A binder to this site on the plug domain of BtuB, the vitamin B12 transporter of Vibrio cholerae, faced a mixed chemical problem. Aliphatic and aromatic side chains lay among charged groups across helices, strands and loops, so nonpolar surface had to be covered without leaving polar groups buried and unpaired.

Target sequence: KASSTLADVEIITRQDIEQTQAKTLPELLRRLTGVQITQNGGRGQLASLFVRGTSSDQVLVLVDGIRFARAAKGAVDFNQIPLTYVDRIEYVRGARASLYGSEAIGGVINIITK

Starting antibody Fv: VH: QVQLVQSGAEVKKPGASVKVSCKASGYSIAEHNMNWVRQAPGQGLEWMGWINTSLDLTDYAQKVQGRVTMTADTSTSTAYMDLRSLRSDDTAVYYCARLVIEYYRAAMDVWGQGTTVTVSS VL: DIVMTQTPLSLSVTPGQPASISCKSSQSLLTSDGTNFLYWYLQKPGQPPQLLIYEASNRFSGVPDRFSGSGSGTDFTLKISRVEAEDVGIYYCMQLTQRPYTFGQGTKVEIK

A model of the two together, with the target as the first chain:
Amino acid sequence: KASSTLADVEIITRQDIEQTQAKTLPELLRRLTGVQITQNGGRGQLASLFVRGTSSDQVLVLVDGIRFARAAKGAVDFNQIPLTYVDRIEYVRGARASLYGSEAIGGVINIITK
Amino acid sequence: QVQLVQSGAEVKKPGASVKVSCKASGYSIAEHNMNWVRQAPGQGLEWMGWINTSLDLTDYAQKVQGRVTMTADTSTSTAYMDLRSLRSDDTAVYYCARLVIEYYRAAMDVWGQGTTVTVSS
Amino acid sequence: DIVMTQTPLSLSVTPGQPASISCKSSQSLLTSDGTNFLYWYLQKPGQPPQLLIYEASNRFSGVPDRFSGSGSGTDFTLKISRVEAEDVGIYYCMQLTQRPYTFGQGTKVEIK
């Protein structure tokens, strides 16, 4: 069915972003179910994303459908994406995420820009 | 609108190689997996594999593992399927097909027109 | 590999009458989120396959409402409520639940 009630999908809309006090992508992404964010290294926006029961390199991060580059141990440099440029966040888990391959066991976070 | 346009028909001898191209327009080929499916004359459809350019990943059907290489060039928006050591039973129409993966749907929604490869001595 | 079995393999239909095609998979296509990764395609003579139904029951954009899909798990059905001349071709089911992605043998639909 084409229902918006897919169990393993979370969407953070532009309206949701504006209603939060989050100022950075890591702050926003911490709101996703089961997602944990840790800071890595000396750069303030290098972050490792974890989902319960997975390693940090098992959550795939995309920008407009294209793989976002990772630093060591799966850290992501969010300096390249100001929160003001983000239209929405799509977080997909389970069977839909597995279509991307084994590196997406923890899910796929797709950052959609304006 | 999304379109996949494939290279023209090929006639090859056993033992040769063929490289089929699939040019995409209307989207970035980095966004979705490109699949290759073939159909022998009068036969059904057989999946050969896919490439995910964004992840630098390929997965090939076991039947063609070791003989096939799938690549993509995002600057020209073109995917390629290279099949080596051709045999007469590789004679088929070869299709590229986009696998769209979105939060609300997943589907092989757009197919190329097909490329006929004939392998004969 | 998931084996996809279609019945019948050939179907001859009077125009305006219904048609029904069965697809059975050797393993469940139902995922943990309640989605069946089962797809229906029509291949008209001389053309590539075109998508009719995605995820078991959803009509793809532009597909007439006389086409409907149903089923879950291992048993799926494509129905055409009133077969028209442009519906002639070979119908395939396909699964995306597990690589290698596999197709049924095809069902040839003809007008009698």
């Amino acid at each position: 069915k084409a229902s918006s009630t897919l169990a393993d999908v979370e969407i953070i809309t532009r309206q949701d972003i504006e209603q939060t006090q989050a100022k950075t992508l890591p702050e926003l992404l911490r709101r996703l179910t089961g997602v944990q964010i840790t800071q890595n290294g000396g750069r303030g926006q290098l972050a490792s994303l974890f989902v319960r029961g997975t390693s940090s390199d098992q959550v795939l991060v995309l920008v407009d459908g294209i793989r976002f580059a990772r630093a060591a141990k799966g850290a992501v440099d969010f300096n390249q994406i100001p929160l003001t440029y983000v239209d929405r966040i799509e977080y997909v888990r389970g069977a839909r995420a597995s279509l991307y391959g084994s590196e997406a066991i923890g899910g796929v976070i797709n950052i959609i820009t304006k | 609108q999304v379109q996949l346009v494939q290279s023209g028909a090929e006639v090859k001898k056993p033992g040769a190689s063929v490289k089929v191209s699939c040019k995409a327009s209307g989207y970035s080929i980095a966004e979705h997996n490109m699949n290759w499916v073939r159909q022998a004359p009068g036969q059904g459809l057989e999946w050969m594999g896919w490439i995910n350019t964004s992840l630098d990943l390929t997965d090939y059907a076991q039947k063609v593992q070791g003989r096939v290489t799938m690549t993509a060039d995002t600057s020209t928006s073109t995917a390629y399927m290279d099949l080596r050591s051709l045999r007469s039973d590789d004679t088929a129409v070869y299709y590229c097909a986009r696998l769209v993966i979105e939060y609300y749907r997943a589907a092989m929604d757009v197919w190329g027109q097909g490329t006929t490869v004939t392998v004969s001595s | 590999d998931i084996v996809m079995t279609q019945t019948p393999l050939s179907l001859s239909v009077t125009p305006g009458q219904p048609a029904s095609i069965s697809c059975k998979s050797s393993q469940s296509l139902l995922t943990s989120d309640g989605t069946n990764f089962l797809y229906w395609y029509l291949q008209k003579p001389g053309q590539p396959p075109q998508l009719l139904i995605y995820e078991a029951s959803n009509r793809f954009s532009g597909v007439p409402d006389r086409f409907s899909g149903s089923g879950s798990g291992t048993d799926f059905t494509l129905k055409i409520s009133r077969v028209e001349a442009e519906d002639v071709g070979i119908y395939y089911c396909m699964q995306l639940t597990q690589r290698p992605y596999t197709f049924g043998q095809g069902t040839k639909v003809e007008i009698k």

All structures, and all gains, losses and neutral effects, were estimated by computation rather than measured. Numbering is sequential along each chain, and binder residues are marked VH or VL.

## Variant 1

VH S54W+L55Y put two aromatics into CDR-H2 of the starting design, which had no reliable pose from which to read contacts. The variant ranked worse and was dropped. Its placement was also uncertain, leaving the result unexplained.

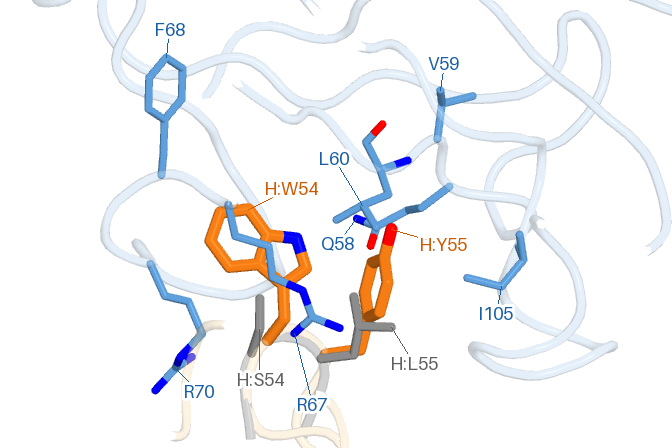
VH S54W+L55Y near target L60, R67 and F68, with the old binder laid onto the new pose, old side chains in gray, new ones in orange and target residues in blue. Dashes in these pictures mark polar contacts in a single prediction; the discussion ignores those that don't recur across predictions.

## Variant 2

VH Y104F + VL R99Y removed a hydroxyl from CDR-H3 and a positive charge from CDR-L3, again with no known contacts. Predicted affinity decreased, and the starting sequence remained the working design. No dependable pose emerged to suggest why.

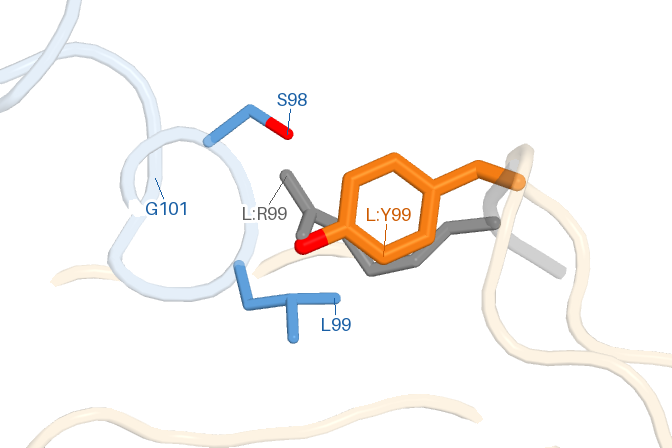
VL R99Y near target S98, L99 and G101.

## Variant 3

VH M108F replaced a flexible CDR-H3 methionine, whose contacts were undefined, with an aromatic ring. The edit was predicted to be beneficial and was carried forward. The complex now had an interpretable pose, although VH F108 made no consistent contact with the target. The benefit may have been indirect, perhaps through support of the loop's base.

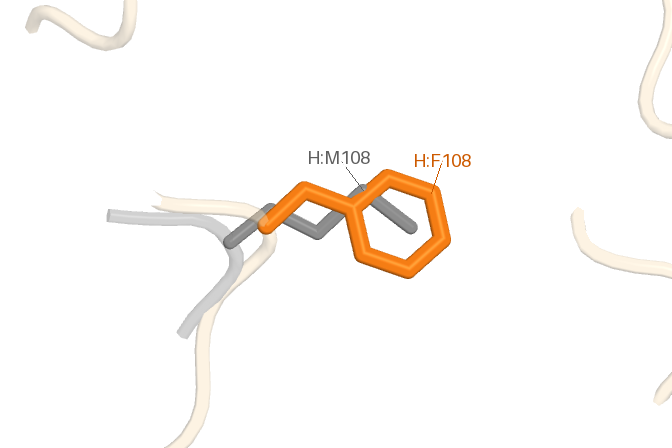
VH M108F, with no target residue close enough to be drawn.

## Variant 4

VH Y103L altered a CDR-H3 tyrosine that lay against target V9, I11 and E90 and made a backbone hydrogen bond to target R96. The variant was a far poorer predicted binder, so tyrosine was retained. With leucine, the Fv could no longer be placed reliably. The broad ring probably covered these strand residues in a way that a smaller, branched side chain could not.

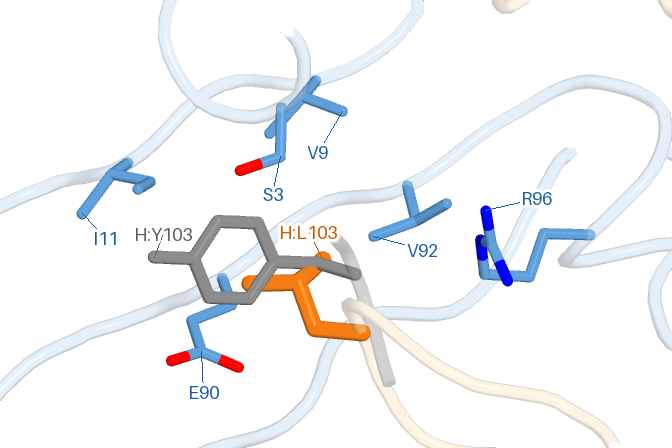
VH Y103L near target V9, I11, E90 and R96.

## Variant 5

VH E31Q+Y104G changed a CDR-H1 glutamate resting on target I66 and a CDR-H3 tyrosine that grazed target R96. Predicted affinity increased greatly, and both edits entered the working design.

VH Q31 kept the I66 contact and hydrogen-bonded to the backbone of target D64, while VH G104 formed a backbone hydrogen bond to target R96. VH Y103 lost its own bond to that arginine and its packing against target V9 and E90, gaining contact with target R88 and a backbone hydrogen bond to E90. VH R105 came close to the like-charged target R96. A neutral amide plausibly suited the neighborhood of an aspartate, and glycine may have let CDR-H3 settle differently, but this comparison did not separate the two.

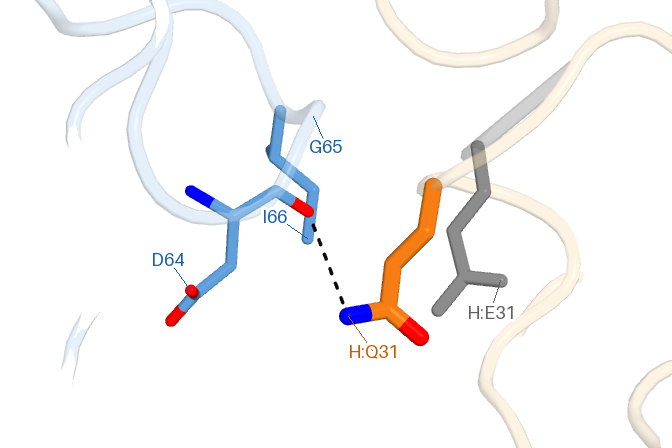
VH E31Q beside target D64, G65 and I66.

## Variant 6

VH Q31M+N33D+S54N+E102G involved all three VH loops. VH Q31, N33 and S54 had hydrogen-bonded to the target backbone at D64, L99 and R67, respectively, with the first and last also touching target I66. VH E102 had only brushed target E90. The variant ranked far worse and was discarded. It had no reliable pose; disturbing three hydrogen-bonding side chains at once was a possible cause, though no single edit could be blamed.

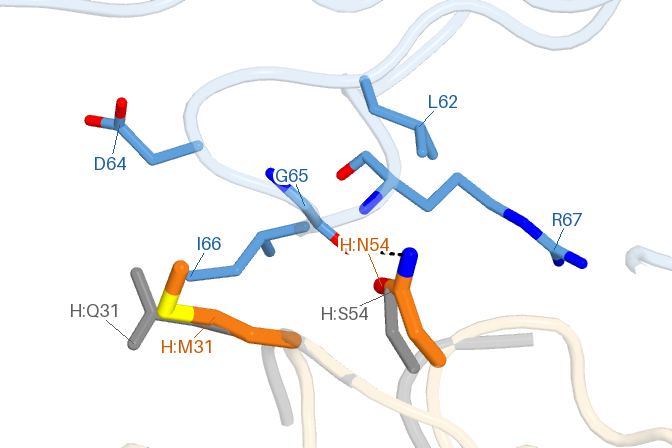
VH Q31M+S54N near target D64, I66 and R67.

## Variant 7

VH A30T+L55W+I101V + VL E55I changed four contacting residues. VH A30 had touched target I66, VH L55 had lain against target L60 and R67 with a backbone hydrogen bond to the latter, and VH I101 had covered target L99 and Y100. VL E55, in CDR-L2, had formed a salt bridge with target R96. The combination was predicted to be strongly deleterious and was not kept. The pose became uncertain, possibly because an ion pair was removed while three nonpolar contacts changed shape.

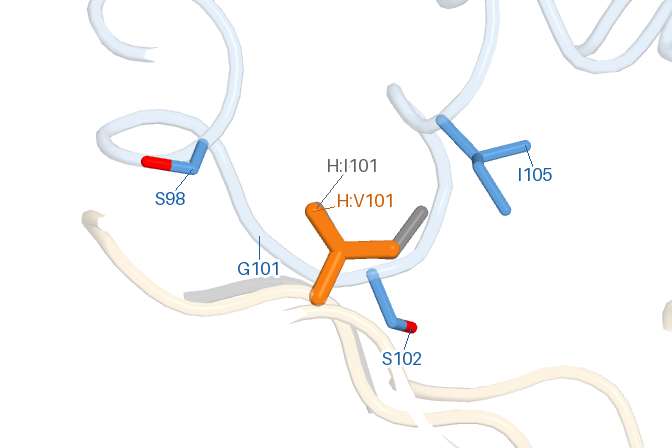
VH I101V near target S98, G101 and S102, with the old binder laid onto the new pose.

## Variant 8

VH T53P introduced proline at a CDR-H2 position without persistent target contact. The edit was predicted to be neutral, and the working design kept threonine. The proline likewise made no steady contact. VH L57 gained contact with target E103, and VL D33 hydrogen-bonded to the backbone of target A7 and D8, so additional modelled contacts did not necessarily improve the ranking.

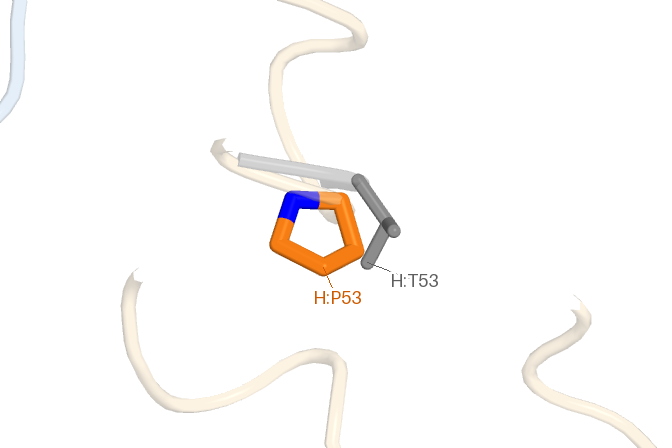
VH T53P, with no target residue near enough to appear.

## Variant 9

VH S28N+E102T + VL T35S+A56G spanned four loops. VH S28 (CDR-H1) and VL A56 (CDR-L2) had no regular partners, VH E102 had skimmed target E90, and VL T35 (CDR-L1) had hydrogen-bonded to target R96. This was a better predicted binder and became the working design.

The new contacts were all marginal: VH N28 with target I66, VH T102 with target R88 and E90, and VL S35 with target L6 and R96. VL G56 made none consistently. Removing a carboxylate near target E90 may have eased repulsion, but the contacts did not clearly explain the gain, which came despite a lost hydrogen bond.

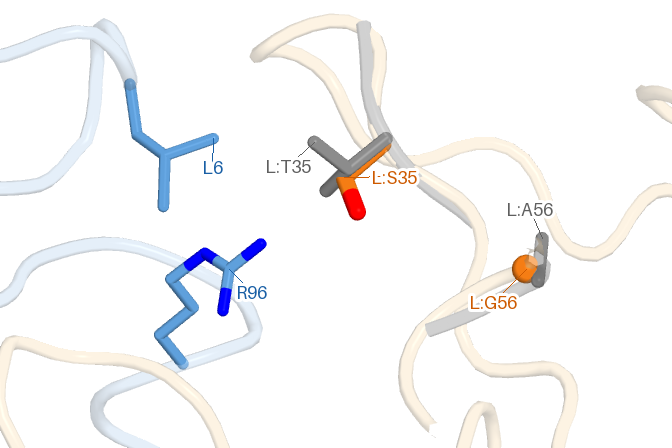
VL T35S+A56G near target L6 and R96.

## Variant 10

VH A30L+N33P+L57D+R105Y replaced residues that had contacted target I66, the L99 backbone, G101 and L6, respectively. VH R105 had also sat near target R96. Predicted affinity decreased, and none of the edits was retained.

VH L30 still touched target I66, and VH D57 hydrogen-bonded to the backbone of target S102, but VH P33 and Y105 only grazed target L99 and R96, respectively. Despite some new packing around target L99 and Y100, VH S54 left target I66 and VH Y103 lost its hold on target R88 and E90. Proline's inability to replace the asparagine hydrogen bond was one plausible contributor.

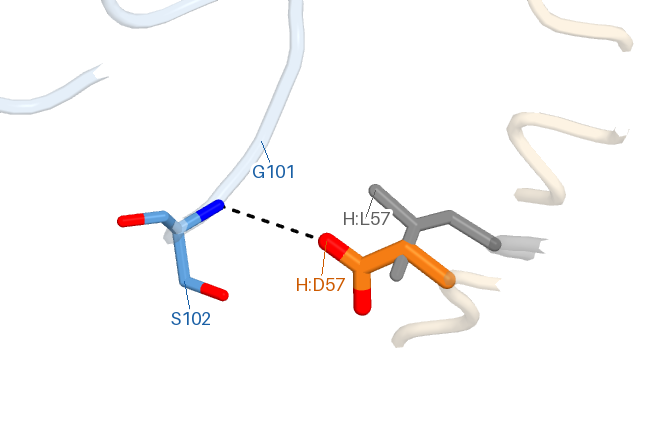
VH L57D beside target G101 and S102.

## Variant 11

VH G104Y restored the original tyrosine where glycine had made a backbone hydrogen bond to target R96. The variant ranked worse, so glycine stayed. Tyrosine made only slight contact with that arginine, and VH Y103 lost its interactions with target R88 and E90. Gains elsewhere, including a salt bridge from VH D56 to target R67, did not compensate. This single edit supported a role for glycine itself, probably in permitting a loop shape that a side chain disfavored.

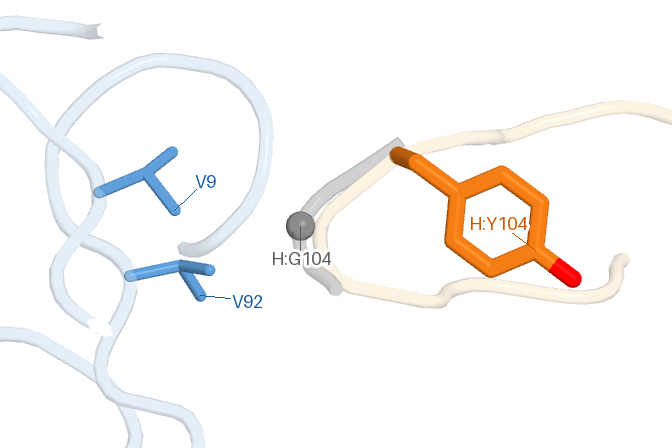
VH G104Y near target V9 and V92.

## Variant 12

VH N28M + VL D33Y altered both CDR1 loops. VH N28 had scarcely reached target I66, whereas VL D33 had nestled against target L6, A7 and the like-charged D8 while forming a salt bridge with target R96. Predicted affinity decreased sharply, and the pair was rejected. No trustworthy pose remained. Loss of the salt bridge was the likelier cause, although neither edit was tested alone.

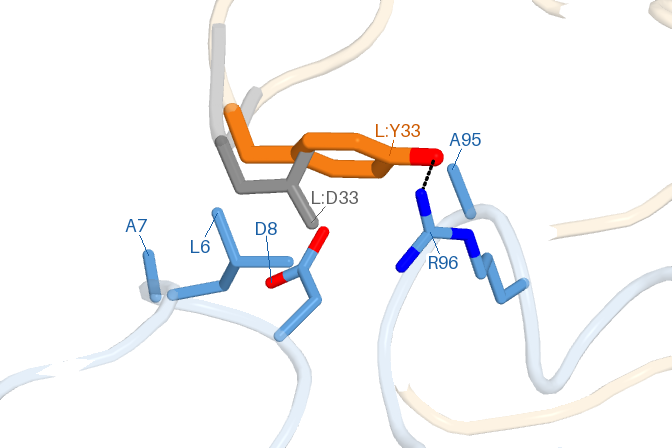
VL D33Y near target L6, A7, D8 and R96.

## Variant 13

VH A30N+T102V+G104Y+R105Y changed the alanine on target I66, the threonine bordering target R88 and E90, the glycine bonded to target R96 and the arginine on target L6. The variant ranked far worse and was set aside.

VH N30 preserved the I66 contact, VH Y104 met target A2, and VH V102 and Y105 lightly touched target R96. The glycine's hydrogen bond disappeared, as did that from VH N33 to target L99 and the packing of VH W50 and L57 on target G101. A bulkier CDR-H3 may have displaced the neighboring loops from the target.

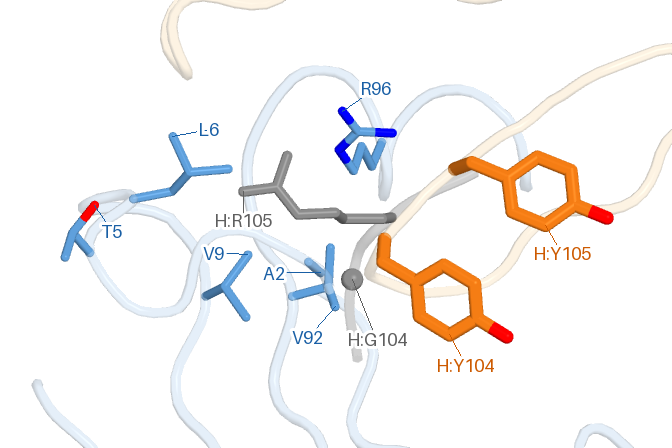
VH G104Y+R105Y near target A2, L6 and R96.

## Variant 14

VH G104E+R105Y placed an acid and an aromatic at the positions that had engaged target R96 and L6. The pair was predicted to be deleterious and was not adopted. VH E104 lay against target K1 instead of pairing with R96, which VH Y105 only brushed, and VH Y103 lost contact with target R88. Any relief of repulsion between the arginines was apparently outweighed, perhaps by the loss of glycine.

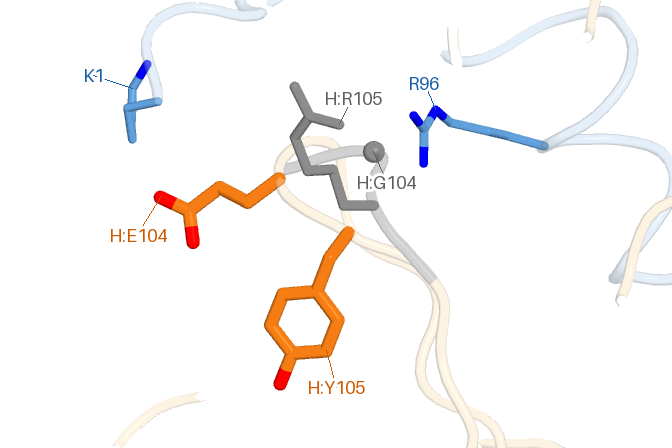
VH G104E+R105Y near target K1 and R96, with the old binder laid onto the new pose.

## Variant 15

VH G104T + VL E55W replaced two partners of target R96, one providing a backbone hydrogen bond and the other a salt bridge. The result was a far poorer predicted binder, leaving the working design unchanged. VL W55 rested against the arginine and VH T104 hardly reached it, while VH Y103 again lost its interactions with target R88 and E90. Aromatic packing seemed an inadequate substitute for the two polar interactions.

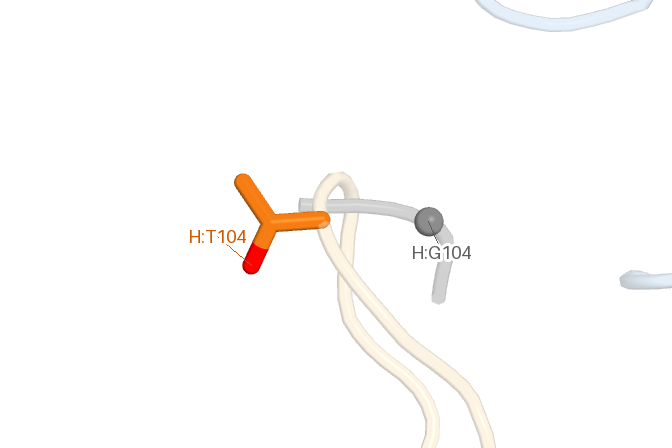
VH G104T, with the old binder laid onto the new pose and no target residue close enough to be drawn.

## The resulting design and the target's preferences

Variant 9 was the best overall, carrying VH S28N+E31Q+E102T+Y104G+M108F + VL T35S+A56G. It ranked far better than the starting design, and its interface was predicted with moderate confidence.

Final sequence: VH: QVQLVQSGAEVKKPGASVKVSCKASGYNIAQHNMNWVRQAPGQGLEWMGWINTSLDLTDYAQKVQGRVTMTADTSTSTAYMDLRSLRSDDTAVYYCARLVITYGRAAFDVWGQGTTVTVSS VL: DIVMTQTPLSLSVTPGQPASISCKSSQSLLTSDGSNFLYWYLQKPGQPPQLLIYEGSNRFSGVPDRFSGSGSGTDFTLKISRVEAEDVGIYYCMQLTQRPYTFGQGTKVEIK

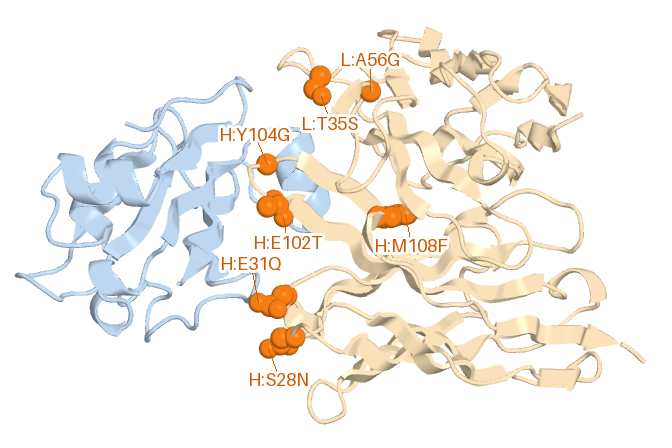
The whole final complex, with the target in pale blue, the binder in pale orange and side chains that differ from the start as orange spheres.

The predictions favored surrounding target R96 with carboxylates at VL 33 and 55 and a glycine backbone at VH 104, with aromatic VL F37 alongside. They favored tyrosine at VH 103 against target I11 and R88, and phenylalanine at VH 108 outside the contact surface. Compact polar side chains at VH 31, 33, 52 and 54 bonded to the target backbone, while aliphatic VH A30, L55 and I101 covered target I66, L60 and L99, respectively.

The evidence was most direct for VH Y103, G104 and F108, each examined by a single edit; the other preferences rested on combined edits or modelled contacts alone. The predictions disfavored leucine at VH 103, every side chain tried at VH 104, and combinations that removed either acidic partner of target R96, put large aromatics at VH 55 or tyrosine at VH 105, or replaced the hydrogen-bonding amide at VH 33.